Minibinder design against a Woesearchaeota LAGLIDADG protein

This site asks a binder to deal at once with exposed strand backbone, hydrophobic helix surfaces and charges of both signs. It belongs to a homing endonuclease LAGLIDADG domain-containing protein from Candidatus Woesearchaeota.

Target sequence, possibly a single domain: MVGLKRHWMLGFIEASACFSIVIKRGRGYKCKNQVFADFSIKFPPDQHELARAIKKALGAGRIYCRSDKDRRCKEVLLKATALDDVKRIAAFLKMGFVSKARRQEFEVWVRCISSIDAGEHLTKEGLLRIALLREDLHSRRQWNKKNYCTIRQRIDPCEVYKRLGSIPTSCRVCKS

Starting 64-residue minibinder: MKILDVIVDRLLEVDGDRLLKVTIETDDGTYTQNVILDKDGKIKIKHKGDFTKEQVEKIVEMAN

A model of the two together, with the target as the first chain:
């Protein structure tokens, strides 16, 4: 019985979970970086019972309801950010992925958790390494300008073409 | 292949070391490279990506 529920849970989480690493500067008086792993699942507003069942089975996380301006629940979110919670979730999901891509994503996330658990994020080199792993993990993460010193520069494409002369060799199109 | 946009983002800075993300948008696709520079602007770590160390150095020089 437990094995059947576990396999269902693993499949559901593989399909629906978001694994993130957050690097966030403290506001105002505390200008130090906060580094933590984030696990989340979004549900339609009519699936609150499913979110509760997943939370109960994981033994971790909190359920939030994102409301629109009419105060109606627009989205249900199961989210875990506490170190002990994400470690528990990582243990639950261990060896549970079928998709190679999702398994690799999870492994990067776990590596970050291990690094944070060991305090490596408290060093310059460790923090930068975690930031690199975060970039590996997700391409669609929104930057919060309040939490990062993000400076964007645009370079004239003509100057780049003149200096480089060619495209990167790893391009799929260029290989053909 | 036509280069449409070239972007250099400074994503994080710690004690002078900088994490940069270089993006080249083309009509064929988007190419990216993450790199860590030391305080003197030299490449400290070239992470996985689509560019050689030499190409990254040239792009970073253009961004100054």
């Amino acid at each position: 019985m437990v094995g059947l529920k576990r396999h269902w849970m693993l499949g559901f989480i593989e399909a629906s979970a978001c694994f993130s690493i957050v690097i966030k500067r403290g506001r105002g008086y505390k200008c130090k970086n906060q580094v933590f792993a984030d696990f989340s699942i979004k549900f339609p507003p009519d699936q609150h019972e499913l979110a509760r069942a997943i939370k109960k089975a994981l033994g971790a996380g909190r359920i939030y309801c994102r409301s629109d301006k009419d105060r109606r629940c627009k989205e249900v979110l199961l989210k875990a950010t506490a170190l002990d919670d994400v470690k528990r979730i990582a243990a639950f999901l261990k060896m549970g992925f079928v998709s190679k891509a999702r398994r690799q994503e999870f492994e990067v996330w776990v590596r970050c958790i291990s690094s944070i658990d060991a305090g490596e994020h408290l060093t310059k080199e460790g923090l930068l390494r975690i930031a690199l792993l975060r970039e590996d993990l997700h391409s669609r993460r929104q930057w919060n300008k309040k939490n990062y010193c993000t400076i964007r520069q645009r370079i004239d494409p003509c100057e780049v073409y003149k200096r480089l002369g060619s495209i990167p060799t790893s391009c799929r199109v260029c290989k053909s | 292949m036509k280069i449409l946009d070239v972007i250099v983002d400074r994503l994080l800075e710690v004690d002078g070391d900088r994490l940069l993300k270089v993006t080249i948008e083309t009509d064929d696709g988007t190419y990216t490279q993450n790199v860590i520079l030391d305080k003197d602007g030299k490449i400290k770590i070239k992470h996985k990506g689509d560019f050689t160390k030499e190409q990254v150095e040239k792009i970073v020089e253009m961004a100054n």

All structures and binding outcomes here are computed, with no measurements behind them. Each mutant is made from and compared with the reference, the best design so far. Replacements are always in the binder, and target residues are labelled as such.

Mutant 1. Y31F/F51Y changes a residue in strand 3 and one in a loop, neither in steady contact with the target. According to the prediction, this mutant binds worse than the reference. Y51 reaches target I167 and P168, but binder H47 loses its hydrogen bond to target D136, which may outweigh the new packing.

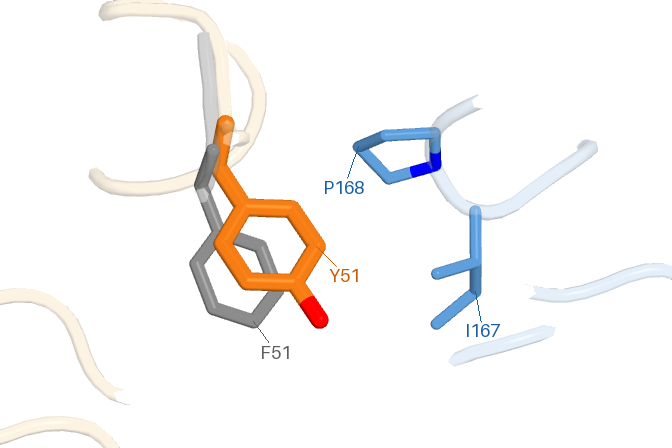
F51Y beside target I167 and P168, with the old side chain gray, the new one orange and target residues blue. These views use one predicted model apiece and draw its polar contacts as dashes; the description keeps to bonds found in a majority of the models.

Mutant 2. L4A/K21P replaces a leucine that grazes target P157 and a strand 2 lysine salt-bridged to target E135. With these installed, the design is expected to be a far inferior binder. No reliable binding pose emerges. Proline removes the charge and suits strands poorly, a plausible cause, although L4A may contribute.

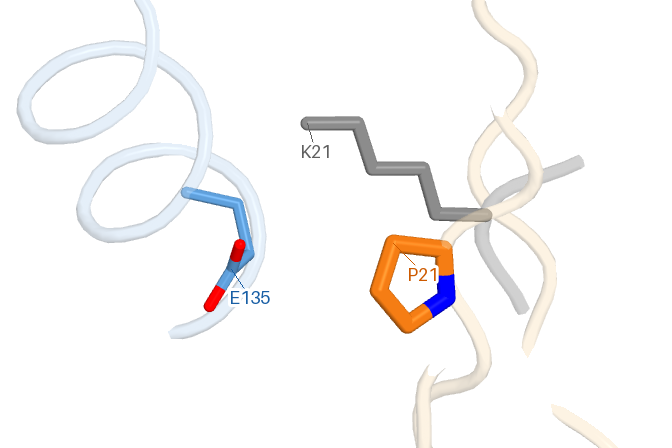
K21P with target E135.

Mutant 3. V14D/K48Y alters a valine lying against target K124, L127 and L128, and a loop lysine with no lasting contact. In this mutant, the modelled association is far weaker than in the reference. The binder cannot be placed with confidence, perhaps because a carboxylate is costly to bury against leucines.

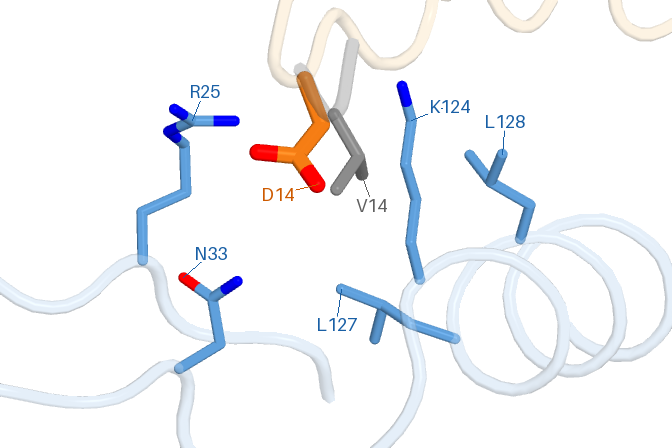
V14D with target K124, L127 and L128.

Mutant 4. L4I/V6E falls in strand 1, where L4 skims target P157, while V6 pairs its backbone with target I155 and rests against that residue and target V160. The prediction has it binding far worse than the reference. Its pose is uncertain, and putting a charge on this hydrophobic patch is the likelier problem.

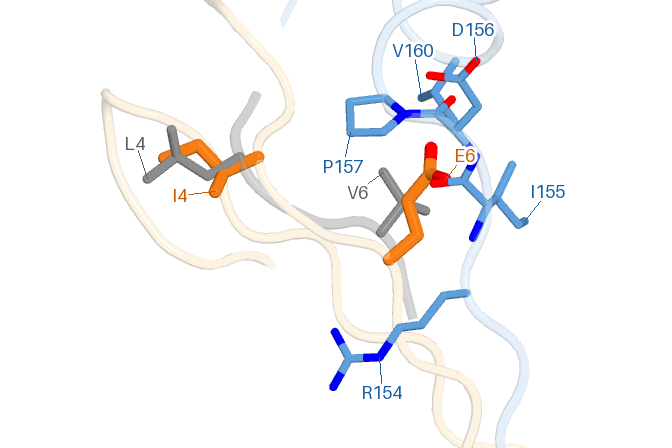
L4I/V6E laid onto the earlier design's pose, near target I155, P157 and V160.

Mutant 5. I3L/V14F replaces a loop isoleucine touching target P157 and Y161, and the valine on target K124, L127 and L128. With both installed, the design is predicted to be a roughly equivalent binder, and the reference stays. L3 adds target V160 and I167, while F14 loses target L128. Either both sites tolerate these hydrophobic swaps or their effects cancel.

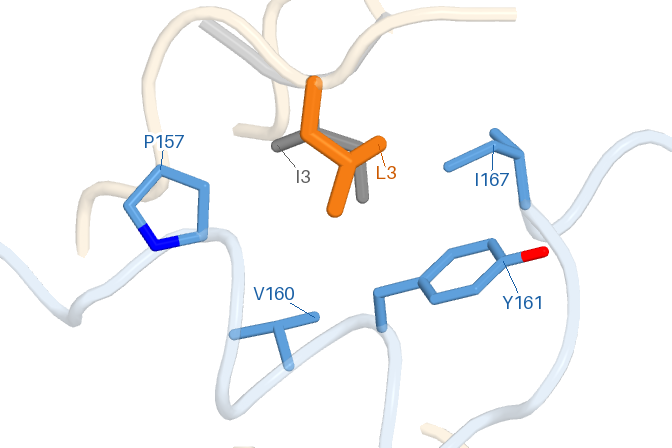
I3L among target P157, V160, Y161 and I167.

Mutant 6. L4M/T32I changes the leucine at the edge of target P157 and a strand 3 threonine with no steady target contact. Here the computed interaction is stronger than in the reference, and both replacements are carried forward. Neither new side chain adds a contact, though binder V8 now meets target I155. Isoleucine may stabilize the sheet, but the contacts do not show which replacement helps.

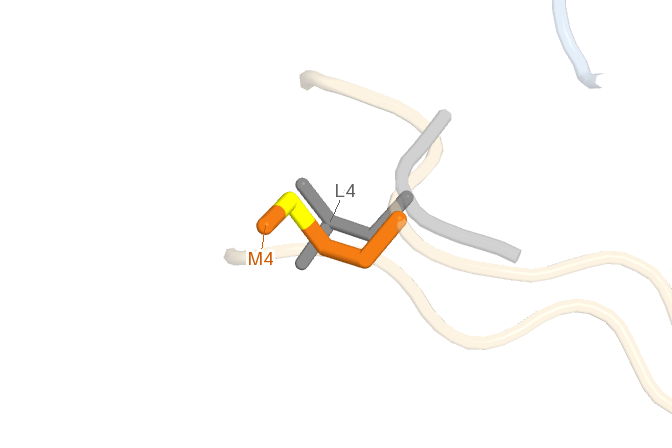
L4M, with no target residue near enough to draw.

Mutant 7. D17Y/A63N replaces a strand 2 aspartate that salt-bridges target K124 and touches target L128, and a helix alanine whose backbone hydrogen-bonds to target Q153. According to the prediction, binding is far worse than for the reference. Y17 keeps the packing and N63 bonds to target Q153, but the salt bridge goes, as does that between binder K44 and target E125. Losing these neighbouring charge pairs probably matters.

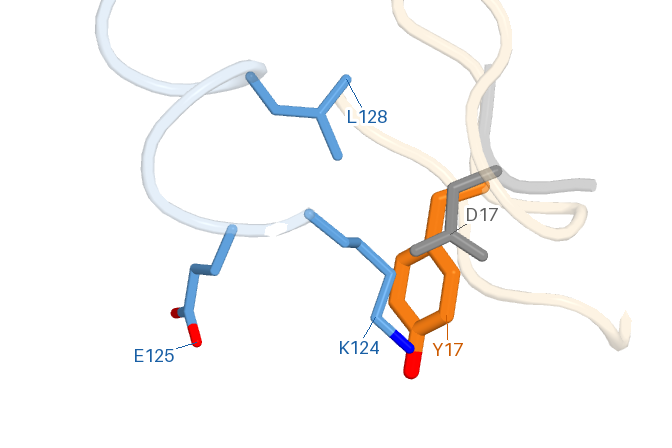
D17Y with target K124, E125 and L128.

Mutant 8. R10E/A63D changes a strand 1 arginine that pairs backbones with and leans on target I151, plus the alanine bonded to target Q153. With this pair installed, the model gives a far inferior binder. E10 keeps the pairing and adds a backbone hydrogen bond with target T150, whereas D63 only brushes target Q153 and I155. The lost bond makes position 63 the likelier cause.

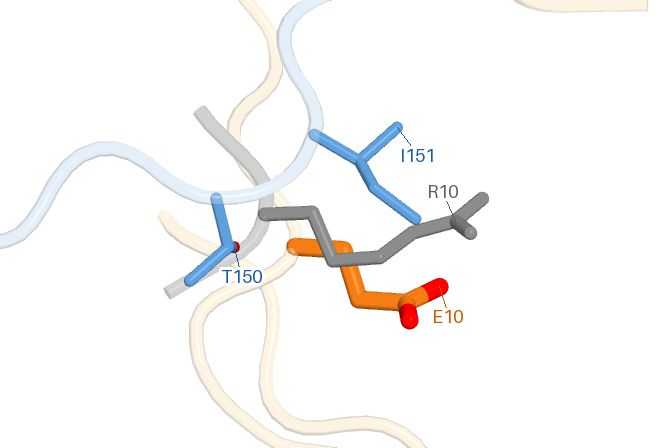
R10E beside target T150 and I151.

Mutant 9. R10I/L12K replaces the same arginine on target I151 and a strand 1 leucine that contacts target L127. In this mutant, predicted binding is far weaker than in the reference. No dependable pose is found. Lysine may be unwelcome on a hydrophobic surface near target R25, but its effect cannot be separated from that of R10I.

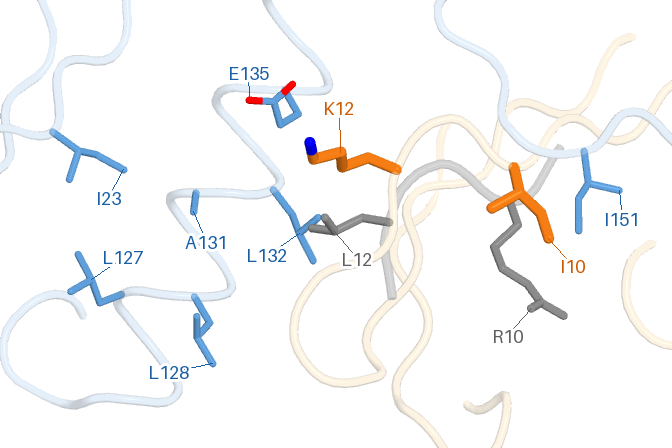
R10I/L12K with target residues including L127, L128 and I151.

Mutant 10. R10E/F51L changes the arginine on target I151 and the loop phenylalanine, which in the current reference touches target P168. The prediction has it binding better, and it becomes the reference. E10 preserves the backbone pairing, L51 has no steady contact, and binder L12 meets target R25. Glutamate may suit a target strand bearing R152 and R154, though F51L could also contribute. The result points to A63D as the liability in mutant 8.

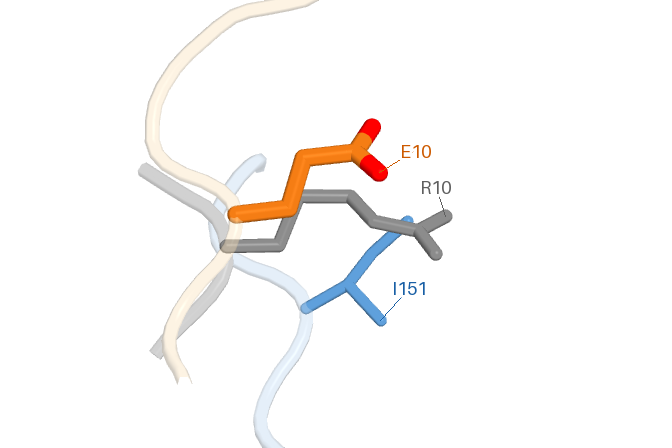
R10E against target I151.

Mutant 11. H47W/K58M replaces a loop histidine that lies on target L132 and hydrogen-bonds to target D136, and a helix lysine resting on target L164. With these installed, the design is expected to be a far inferior binder. W47 retains only target L132, while M58 adds target R163. Extra packing apparently fails to make up for the lost polar contact.

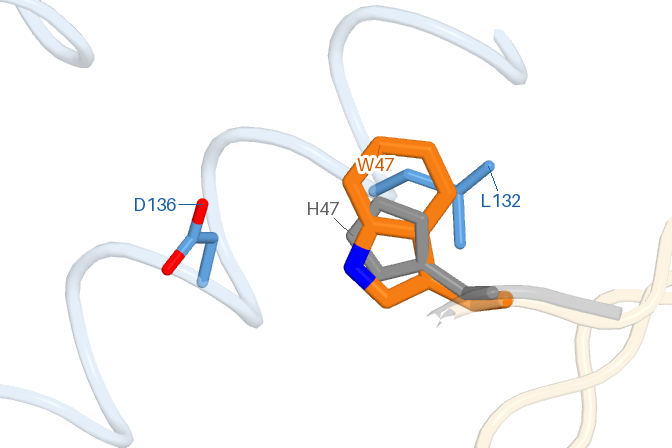
H47W with target L132 and D136.

Mutant 12. G29Q/Y31V alters strand 3, where G29 has no steady contact and Y31 grazes target S170 and C171. The modelled association is far weaker than in the reference. Neither new residue engages the target, and binder H47 packs less against target D136. These small shifts explain little, so the cost may lie in the binder's own fold.

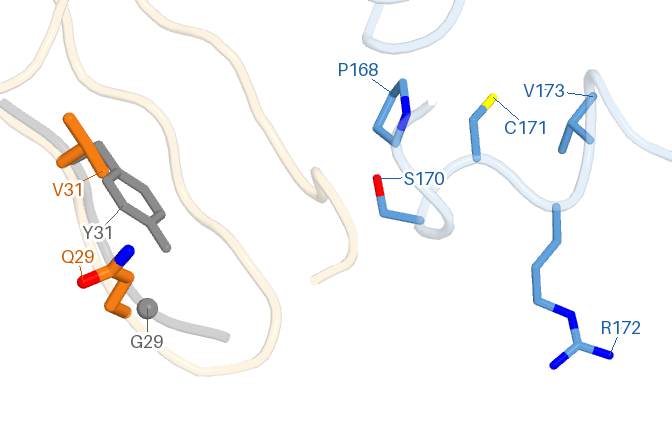
G29Q/Y31V near target P168, S170, C171, R172 and V173.

Mutant 13. E10S/K44F replaces the glutamate on target I151 and a strand 4 lysine that salt-bridges target E125, close to target K124. According to the prediction, this mutant binds far worse than the reference. S10 keeps the backbone pairing without the packing, F44 makes no lasting contact, and binder H47 loses its bond to target D136. Any of these losses could contribute.

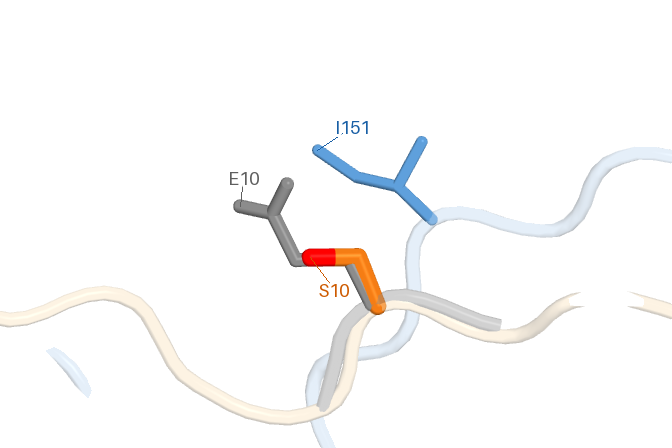
E10S beside target I151.

Mutant 14. D28E/H47S changes a loop aspartate with no steady contact and the histidine on target L132 and D136. With both installed, the computed result is a far inferior binder. S47 hardly reaches target L132 and makes no bond to target D136, and binder K21 loses its salt bridge to target E135. Serine is probably too short to do either of histidine's jobs.

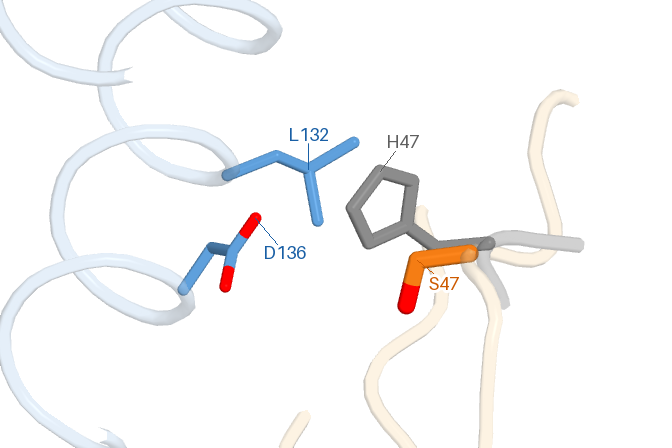
H47S with target L132 and D136.

Mutant 15. M4L/E10R restores two starting residues, where M4 skims target P157 and E10 pairs with target I151. The predicted interaction is weaker than in the reference. Contacts at both positions are unchanged and do not explain this. At least one of M4 and E10 seems useful, the latter perhaps through longer-range electrostatics.

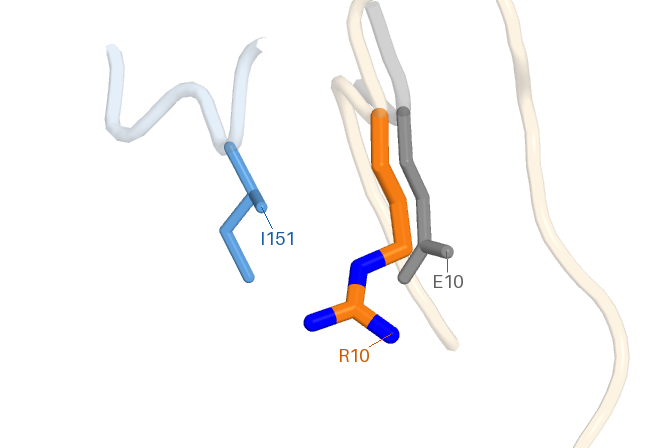
E10R against target I151.

Mutant 16. D17E/G29A lengthens the aspartate on target K124 and L128 and adds a methyl group to a glycine with no steady contact. The prediction has it binding about as well as the reference, which is retained. E17 leaves target L128 but keeps the salt bridge to target K124, and binder E61 gains one with target R163. Set beside mutant 7, this suggests that charge matters more than length at position 17.

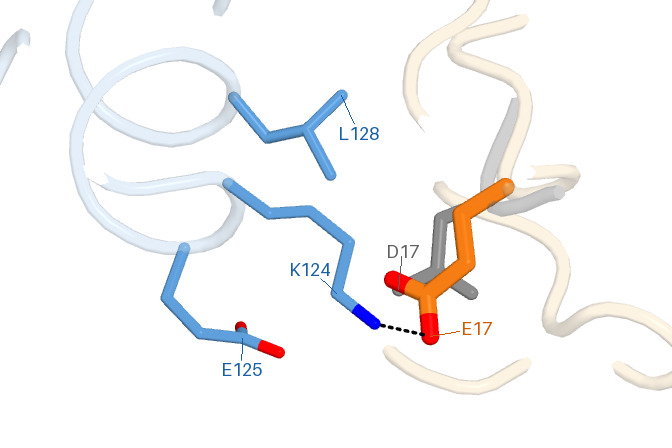
D17E with target K124, E125 and L128.

Mutant 17. L12W/G29N replaces the leucine now resting on target R25, along with the same glycine. With these installed, the design is expected to prove a far inferior binder. W12 spreads over target I23, R25, L127, L128 and A131, but binder V14 loses target L127 and binder K21 loses its salt bridge to target E135. The large ring may displace its neighbours, or N29 may strain the fold.

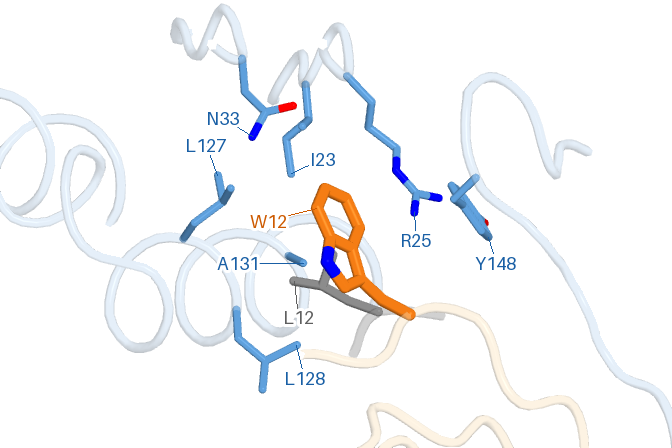
L12W among target I23, R25, L127, L128 and A131.

Mutant 18. K44E/L51R reverses the charge paired with target E125 and replaces a loop leucine that has no steady contact. In this mutant, computed binding is far weaker than in the reference. E44 finds no partner, R51 only brushes target P168, and binder I36 comes off target L132. Exchanging attraction to target E125 for repulsion is a plausible cause.

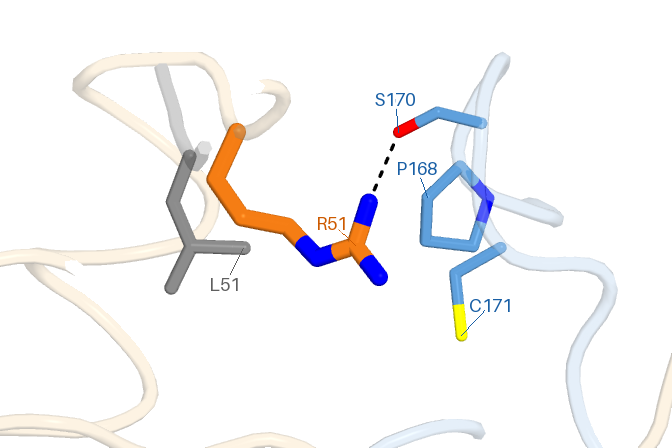
L51R near target P168, S170 and C171.

Mutant 19. K44R/M62L changes the lysine paired with target E125 and a helix methionine nestled among target I155, E159, V160 and R163. According to the prediction, it binds far worse than the reference. R44 keeps the salt bridge and L62 the same neighbours, yet binder H47 loses target D136 and binder I36 loses target L132. Altered side-chain shape at either position may shift how the binder sits.

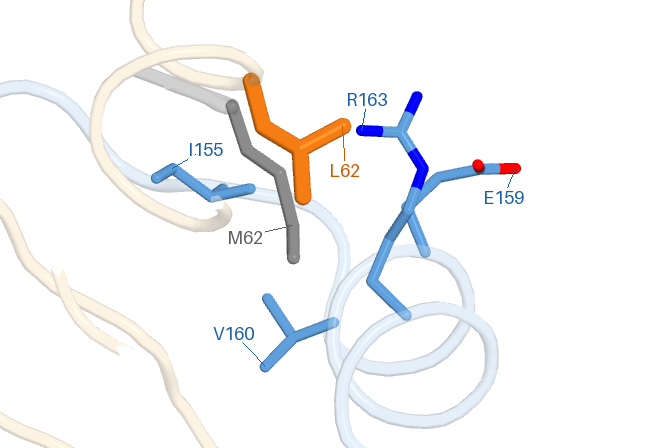
M62L among target I155, E159, V160 and R163.

The best design overall is mutant 10, which carries L4M/R10E/T32I/F51L. It is predicted to bind far better than the start, with a confidently modelled interface.

Final sequence: MKIMDVIVDELLEVDGDRLLKVTIETDDGTYIQNVILDKDGKIKIKHKGDLTKEQVEKIVEMAN

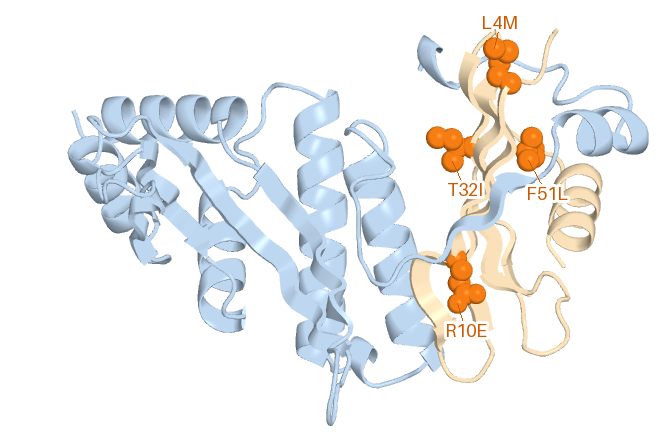
The final complex, with the target pale blue, the binder pale orange and side chains that differ from the start as orange spheres.

The predictions favor a binder whose first strand pairs through positions 6, 8 and 10 with the backbone of target I155, Q153 and I151. Acidic side chains suit this stretch: binder D5 and D9 bridge to target R154 and R152, with E10 alongside. Hydrophobic residues flank it, with binder I3, V6 and M62 around target V160, and binder V14, L19 and I36 on the target helix spanning L127 to L132. The favored polar anchors are an acid at 17 for target K124, lysines at 21 and 44 for target E135 and E125, and histidine at 47 for target D136. Leucine at 12 and alanine at 63 are best retained.

Because the replacements come in pairs, individual warnings are inferences. The predictions disfavor charges at 6, 12 or 14, proline in strand 2, and trading polar anchors for aromatic bulk. Even conservative swaps can be costly, and a longer list of contacts does not by itself mean stronger predicted binding.